The target was a lectin from Pseudomonadota.

Target sequence: MTNTLTPGQSLSKTQSIRSNNNGYELVLQEDGNLVLYRTIDMKALWASGTNGKAASRVIMQGDGNLVLYGYENHCSNPLWSSNTADHPSSYLILQDDGNLVIYYPKDPTWSSNTAS

Starting nanobody, numbered sequentially along the chain: QVQLVETGGGLVQAGGSLRLSCVASGGSSIINNEGWFRQAPGKERDFVAGILTSSGSIYYQDSVKGRFTISRDNAKNTVYLQMNSLKPEDTAVYYCKALIYDKGRLRVEEEVWGRGTLVTVSS

This is the structural model for those sequences.
């Protein structure tokens, strides 16, 4: 079980990610809701509010938007999103403190210093 | 209108075993999670064990890990709690709980509780 969704990765119904300390689980439920649970007592801490919708998958898109898609009438349609487009290569992480966060990586970690 | 009915409680000697059953019936609801809670005299209702039904993930209170086992029979719509190595401090009323999404008239998520079954562990 991983604690991240990196660009292009997704969860289908019944799939989940879990924090590294196993204290929290984010699951795309059969009812179409994306829900963050605290595992010590199974309390729902956050949800997308899409229960009852025809959810198919949630994807961490390369543009930095986390989007929950439905599938109806042979078409994918967004049901919920984080509204974080224009942040290329962002990733989702479920942290050991229970926070669900999208980080935008913008700081260089190394350079050849060859820019003119 | 989901109803939960617990069975299997009773009096048992310390070190003994009991198996609780919770049968869910009624309605057109999706069950999002199911579990067992307990309330000892003078205490608040505490989580014991549970299943996130979609992912199949199972969680236990630390004090029961290794002694209690939760399982689910999807065909019978029944969740079980196998309680081994029982201690007097396990004495409580055990409640089955489900978090459901009602696909019918209400179209809302709601908690449903059973009426409870008493477990008494004598020393």
């Amino acid at each position: 079980m991983t604690n991240t969704l990196t660009p292009g990765q997704s969860l289908s119904k019944t799939q989940s990610i879990r924090s590294n300390n196993n204290g929290y689980e984010l699951v795309l439920q059969e009812d179409g809701n994306l829900v963050l649970y605290r595992t010590i007592d199974m309390k729902a801490l956050w949800a997308s509010g899409t229960n009852g919708k025809a959810a198919s998958r949630v994807i961490m898109q390369g543009d930095g938007n986390l989007v929950l898609y439905g599938y109806e009438n042979h078409c994918s349609n967004p049901l919920w999103s984080s509204n974080t487009a224009d942040h290329p290569s962002s990733y989702l992480i479920l942290q050991d403190d229970g926070n669900l966060v999208i980080y935008y990586p913008k700081d260089p970690t190394w350079s050849s210093n060859t820019a003119s | 209108q989901v109803q939960l009915v617990e069975t299997g409680g009773g009096l048992v000697q310390a070190g003994g075993s009991l198996r609780l059953s919770c049968v869910a019936s009624g309605g057109s609801s999706i069950i999002n999670n199911e579990g067992w809670f307990r309330q000892a005299p003078g205490k608040e209702r505490d989580f014991v064990a549970g299943i996130l039904t979609s992912s199949g993930s199972i969680y236990y209170q630390d004090s029961v890990k290794g002694r209690f086992t939760i399982s689910r029979d999807n065909a019978k719509n029944t969740v079980y709690l196998q309680m081994n190595s029982l201690k007097p401090e396990d004495t409580a009323v055990y409640y089955c709980k489900a978090l459901i999404y009602d696909k019918g008239r209400l179209r809302v998520e709601e908690e449903v509780w059973g009426r409870g079954t008493l477990v008494t562990v004598s020393s």

All structures and outcomes here were computed from structure predictions, and none was measured in an experiment.

The first design combined N33→V + L52→I + S54→A. In the starting nanobody, CDR1 residue N33 lay against target M42. In CDR2, L52 touched target E25, Y37 and M42, while S54 touched target Q29 and hydrogen-bonded to the E30 backbone. Predicted affinity rose, and this design became the reference, the best so far, on which further substitutions were made. V33 added target Y37, I52 added V27, and A54 shifted to T14. Binder R107 and E109 gained hydrogen bonds to target N51 and Y37, respectively. Better nonpolar packing probably helped, although no single substitution could be credited.

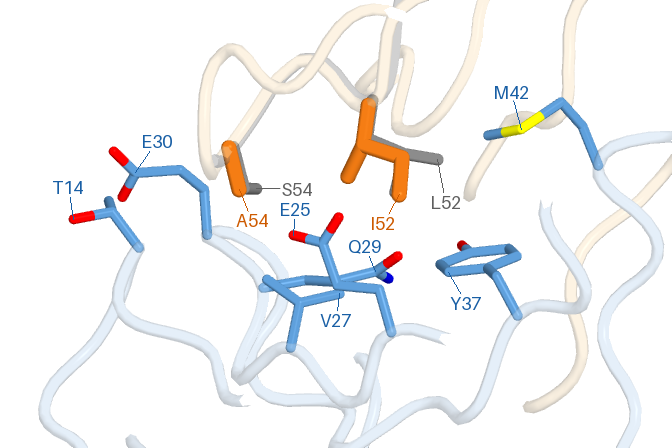
L52→I and S54→A near target T14, V27, Y37 and M42, with old side chains gray, new ones orange and target residues blue. Here and below, any dashes link polar atoms that lie close in one sampled model; the text follows the consensus of the predictions, so the two can differ.

Next came A54→G + S55→G + Y101→W. Binder A54 rested on target T14, S55 hydrogen-bonded to target E25, and Y101 in CDR3 covered target D31, N51 and G52. The modelled interaction got much weaker. Both glycines only grazed T14, and the bond from position 55 to E25 disappeared. W101 kept N51 but moved toward target V35, A44 and A47. Those new contacts apparently could not offset the losses or a more flexible CDR2.

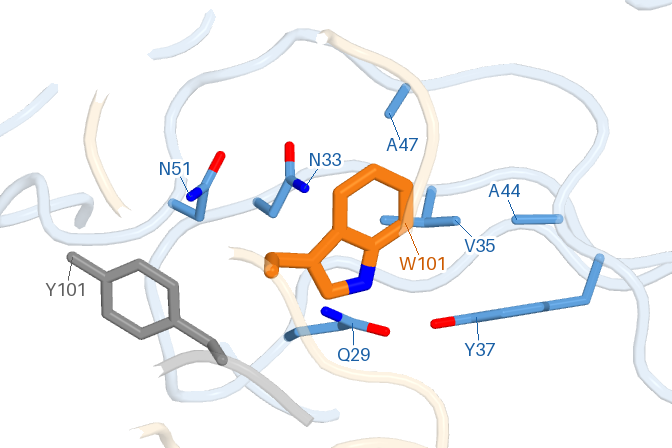
Y101→W with target V35, A44, A47 and N51.

In V33→F + L106→N + R107→Y, binder V33 had touched target Y37 and M42. In CDR3, L106 had no stable contact, and the R107 backbone bonded to target N51. Computed binding went down sharply. F33 retained only M42, N106 found no partner, and Y107 merely brushed N51. The ring may have been too bulky for position 33, but the substitutions were not separated.

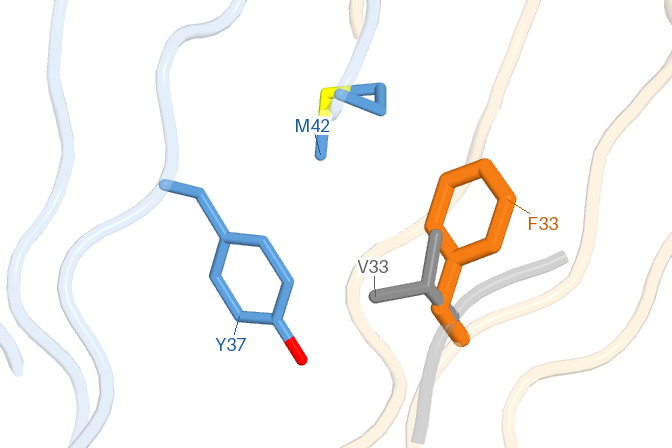
V33→F beside target Y37 and M42.

L106→D alone replaced the CDR3 leucine that made no lasting contact with the target. This substitution was expected to enhance affinity and was carried into the reference. D106 made no lasting contact either, and the backbone bond from binder R107 to target N51 was lost, so the contacts did not explain the gain.

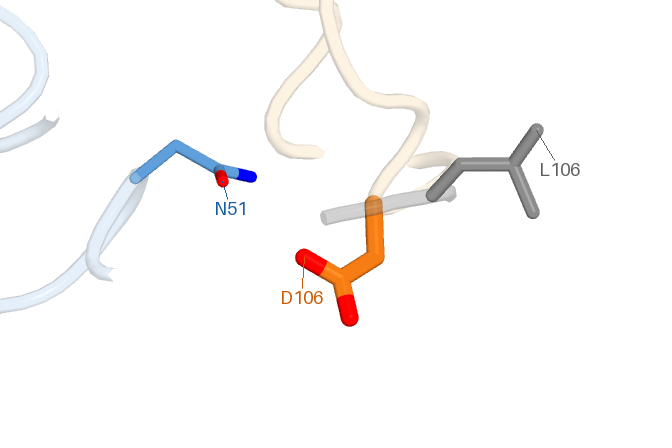
L106→D with target N51.

L99→R + V108→P altered CDR3 where L99 skimmed target Y37 and M42 and V108 lay against target N51. The modelled interaction got stronger, and both substitutions joined the reference. R99 settled against Y37, while P108 hardly reached N51. Hydrogen bonds from binder N32 to target Q29 and from binder E109 to target Y37 disappeared. Arginine packing on an aromatic ring, or proline stiffening the loop, may have outweighed these losses.

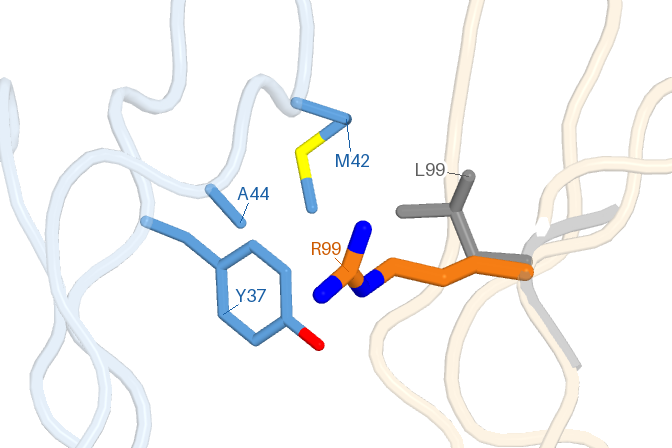
L99→R near target Y37, M42 and A44.

I30→R put a positive charge in CDR1, where the isoleucine touched target D31. Predicted affinity fell. R30 reached both target E30 and D31, but binder I52 lost target V27 and binder A54 lost target T14. Although the charges looked complementary, the longer side chain may have displaced the neighboring loop.

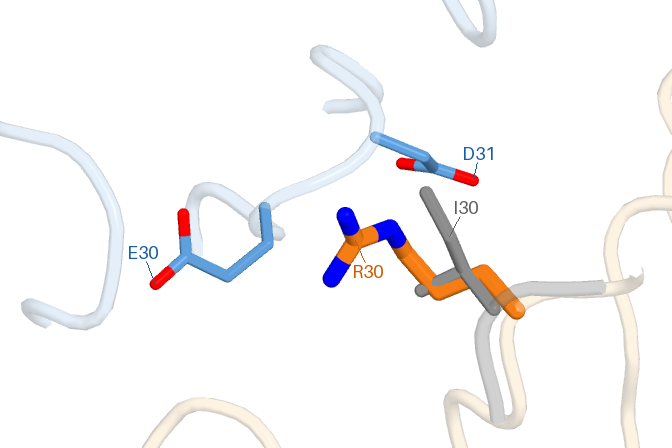
I30→R beside target E30 and D31.

Y101→L removed the binder ring that spanned target D31, N51 and G52. It was expected to reduce affinity greatly. Leucine held on to D31 and N51 but missed G52, suggesting that this loop surface suited a broad, flat side chain.

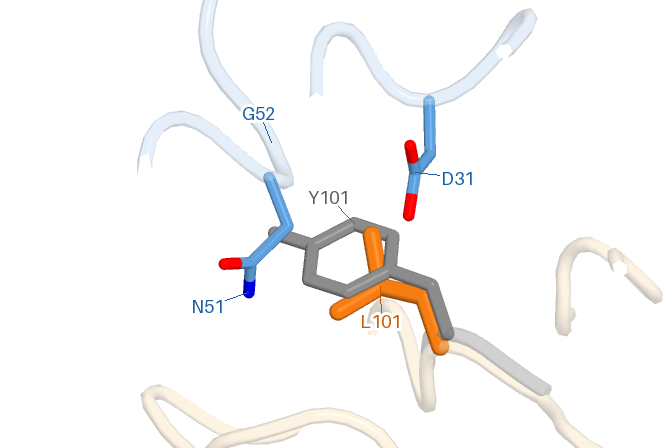
Y101→L with target D31, N51 and G52.

Y59→F deleted a single hydroxyl from CDR2. The tyrosine hydrogen-bonded to target R18 and E25 and lay against target T39 and M42. Computed binding went down steeply. F59 still touched R18, T39 and M42, but both hydrogen bonds were gone. A tyrosine hydroxyl can both accept and donate a hydrogen bond, which probably made it a good partner for this oppositely charged pair.

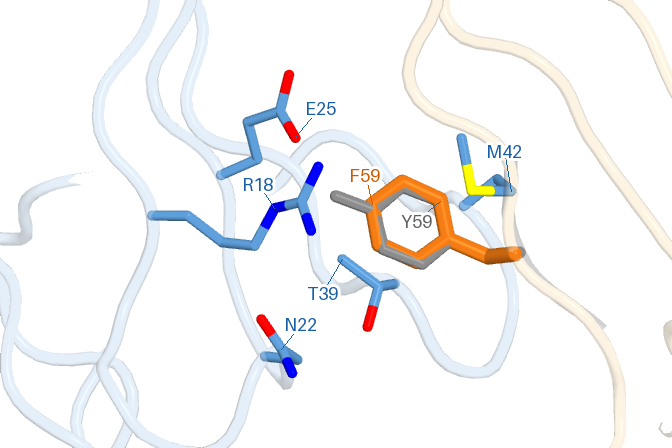
Y59→F among target R18, E25, T39 and M42.

I30→M + V33→G + Y59→L changed three binder contacts: I30 with target D31, V33 with target Y37 and M42, and Y59 with target R18, E25, T39 and M42. Predicted affinity fell a long way. M30 added target E30, but G33 barely reached M42 and L59 kept only T39 and M42. Binder I52 and A54 also lost contacts. The missing tyrosine bonds and thinner packing probably both contributed.

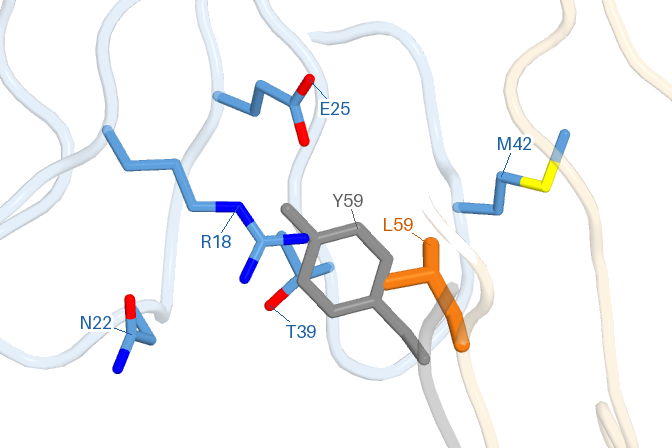
Y59→L with target R18, E25, T39 and M42.

Another design carried N32→R + I52→V + A54→D. Binder N32 touched target Q29 and hydrogen-bonded to D31, I52 sat among target E25, V27, Y37 and M42, and A54 met target T14. The modelled interaction got far weaker. No reliable binding arrangement emerged, so contacts could not identify the cause.

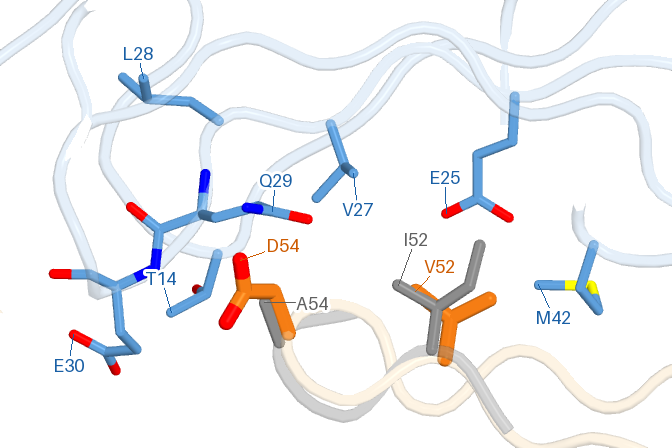
I52→V and A54→D, overlaid on the reference's pose, near target T14, E25, V27 and M42.

N32→K + Y59→N replaced two hydrogen-bonding binder residues: N32, paired with target D31, and Y59, paired with target R18 and E25. This combination was expected to reduce affinity severely. The nanobody could not be placed with confidence. Losing the tyrosine may have been enough, leaving the lysine's effect unknown.

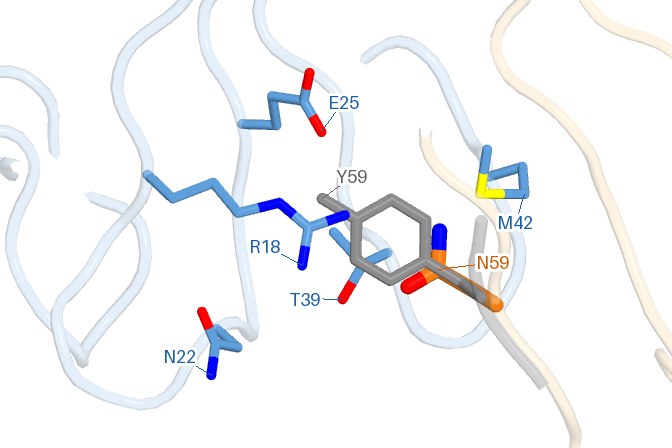
Y59→N near target R18, E25, T39 and M42.

With Y101→V, a small branched side chain replaced the binder ring over target D31, N51 and G52. Computed binding went down. V101 touched only D31, again suggesting that coverage mattered, though the contacts did not explain why valine cost less than leucine.

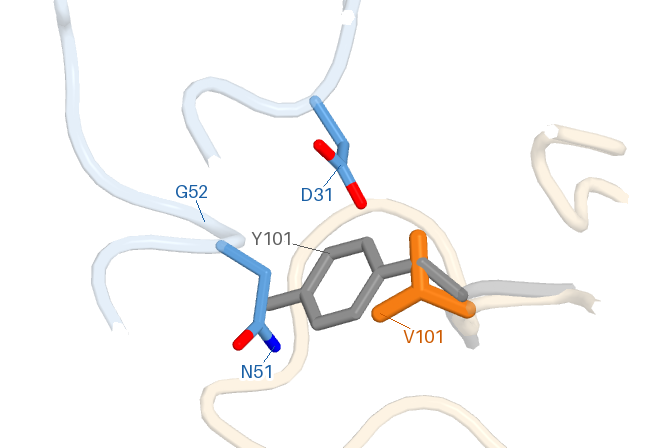
Y101→V beside target D31, N51 and G52.

Y59→S kept a hydroxyl but removed the ring from the binder residue that engaged target R18, E25, T39 and M42. Predicted affinity fell heavily. Serine touched T39 and bonded to its backbone, losing the other partners. The ring was probably needed both for packing and to hold the hydroxyl within reach of R18 and E25.

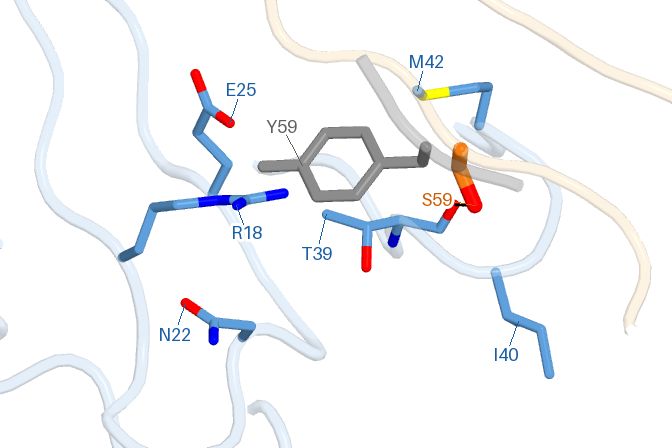
Y59→S with target R18, E25, T39 and M42.

S55→Y enlarged the CDR2 residue that hydrogen-bonded to target E25. The modelled interaction got markedly weaker. Y55 bonded to the backbone of target S12 and Q15 and touched K13 through S16 and V27. However, the E25 bond vanished, and binder A54 left target T14. The original bond and a compact fit seemed to matter more than added surface.

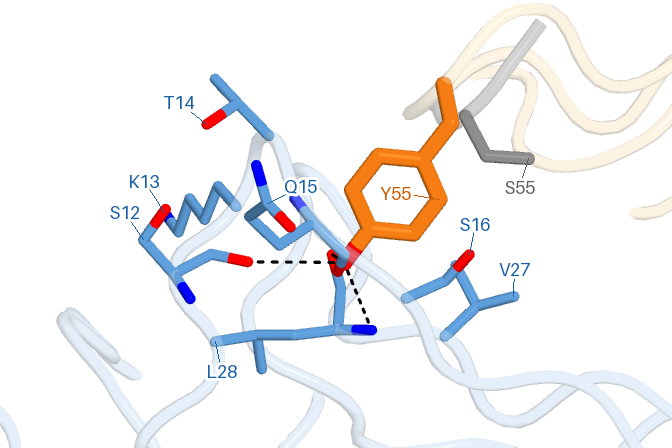
S55→Y with target S12 through S16 and V27.

I30→L + A54→S + Y59→G involved binder I30 on target D31, A54 on target T14, and Y59 with its bonds to target R18 and E25. Computed binding dropped substantially. L30 kept D31, and S54 kept T14 while bonding to the target E30 backbone. G59 only grazed target T39 and M42, and binder I52 lost target V27. Given the single substitutions at position 59, removing tyrosine was the likeliest cause.

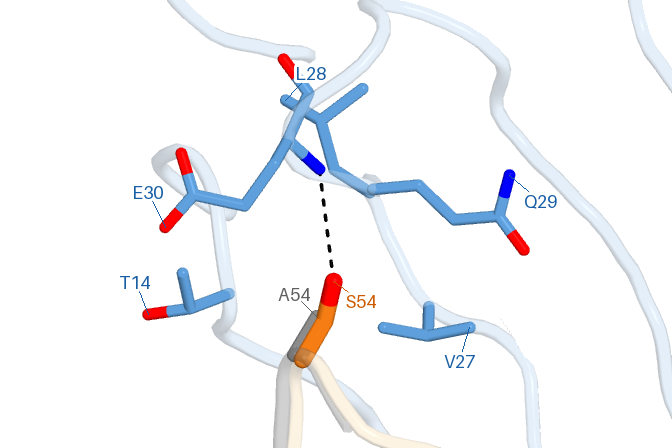
A54→S near target T14, Q29 and E30.

Y101→K introduced a positive charge where the binder ring met target D31, N51 and G52. It was expected to reduce affinity. K101 touched D31 and N51 but, like leucine and valine, missed G52. Placing lysine near an aspartate apparently did not make up for the ring.

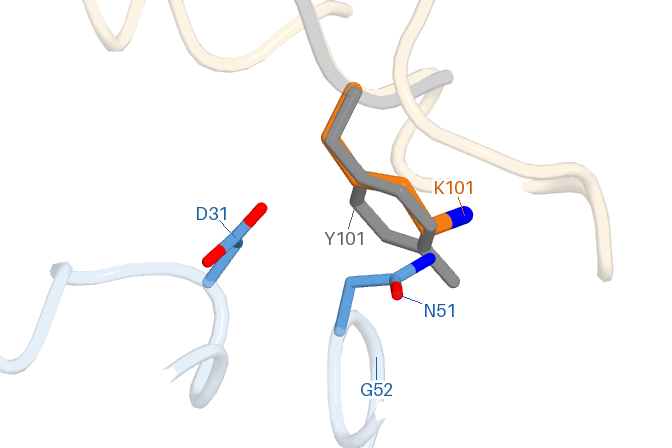
Y101→K with target D31, N51 and G52.

In N32→G + S57→L, binder N32 had touched target Q29 and bonded to D31, while S57 in CDR2 had bonded to target R18 and E25. Predicted affinity fell sharply. G32 made only glancing contacts, and L57 leaned on R18 without hydrogen bonding. Binder I52 lost target V27, and A54 lost target T14. Removing polar partners from charged residues probably hurt, though the two effects could not be separated.

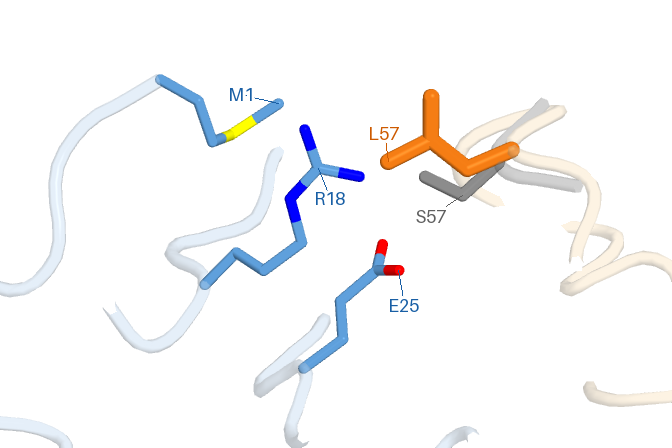
S57→L near target R18 and E25.

The best design overall carried N33→V + L52→I + S54→A + L99→R + L106→D + V108→P. Its modelled interface was confident, and its predicted affinity was far above that of the starting nanobody.

Final sequence: QVQLVETGGGLVQAGGSLRLSCVASGGSSIINVEGWFRQAPGKERDFVAGIITASGSIYYQDSVKGRFTISRDNAKNTVYLQMNSLKPEDTAVYYCKARIYDKGRDRPEEEVWGRGTLVTVSS

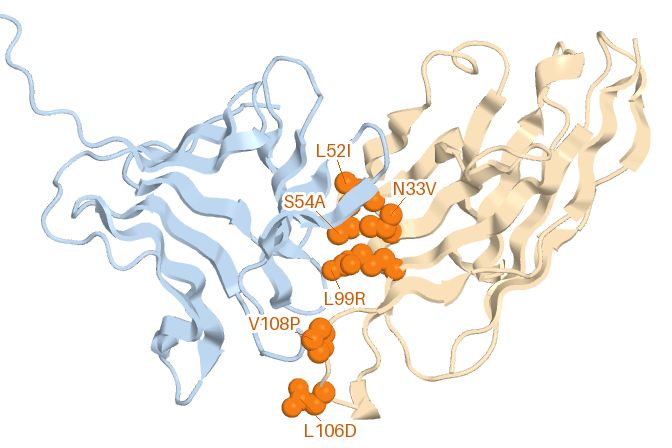
The final complex, with the target pale blue, the binder pale orange and side chains that differ from the start as orange spheres.

For this target, the predictions favored hydroxyl groups facing target R18 and E25. Binder Y59 and S57 bonded to both, S55 bonded to E25, and position 59 appeared to need the ring as well. Around target V27, Y37 and M42, they favored branched nonpolar side chains at binder positions 33 and 52. Binder A54 rested on target T14, R99 on target Y37, and the untested framework residue F47 on target I40, D41 and M42.

Near target D31, the predictions favored keeping binder I30, the hydrogen-bonding N32 and especially Y101, whose ring also covered target N51 and G52. Binder D106 helped for reasons the contacts did not reveal, and P108 was supported only together with R99.

The predictions argued against replacing either tyrosine, putting a bulky ring at binder position 55, or adding positive charge at 30 or 101 simply because acidic target residues lay nearby. Every design that introduced glycine at the interface also had lower predicted affinity, although each carried other substitutions too.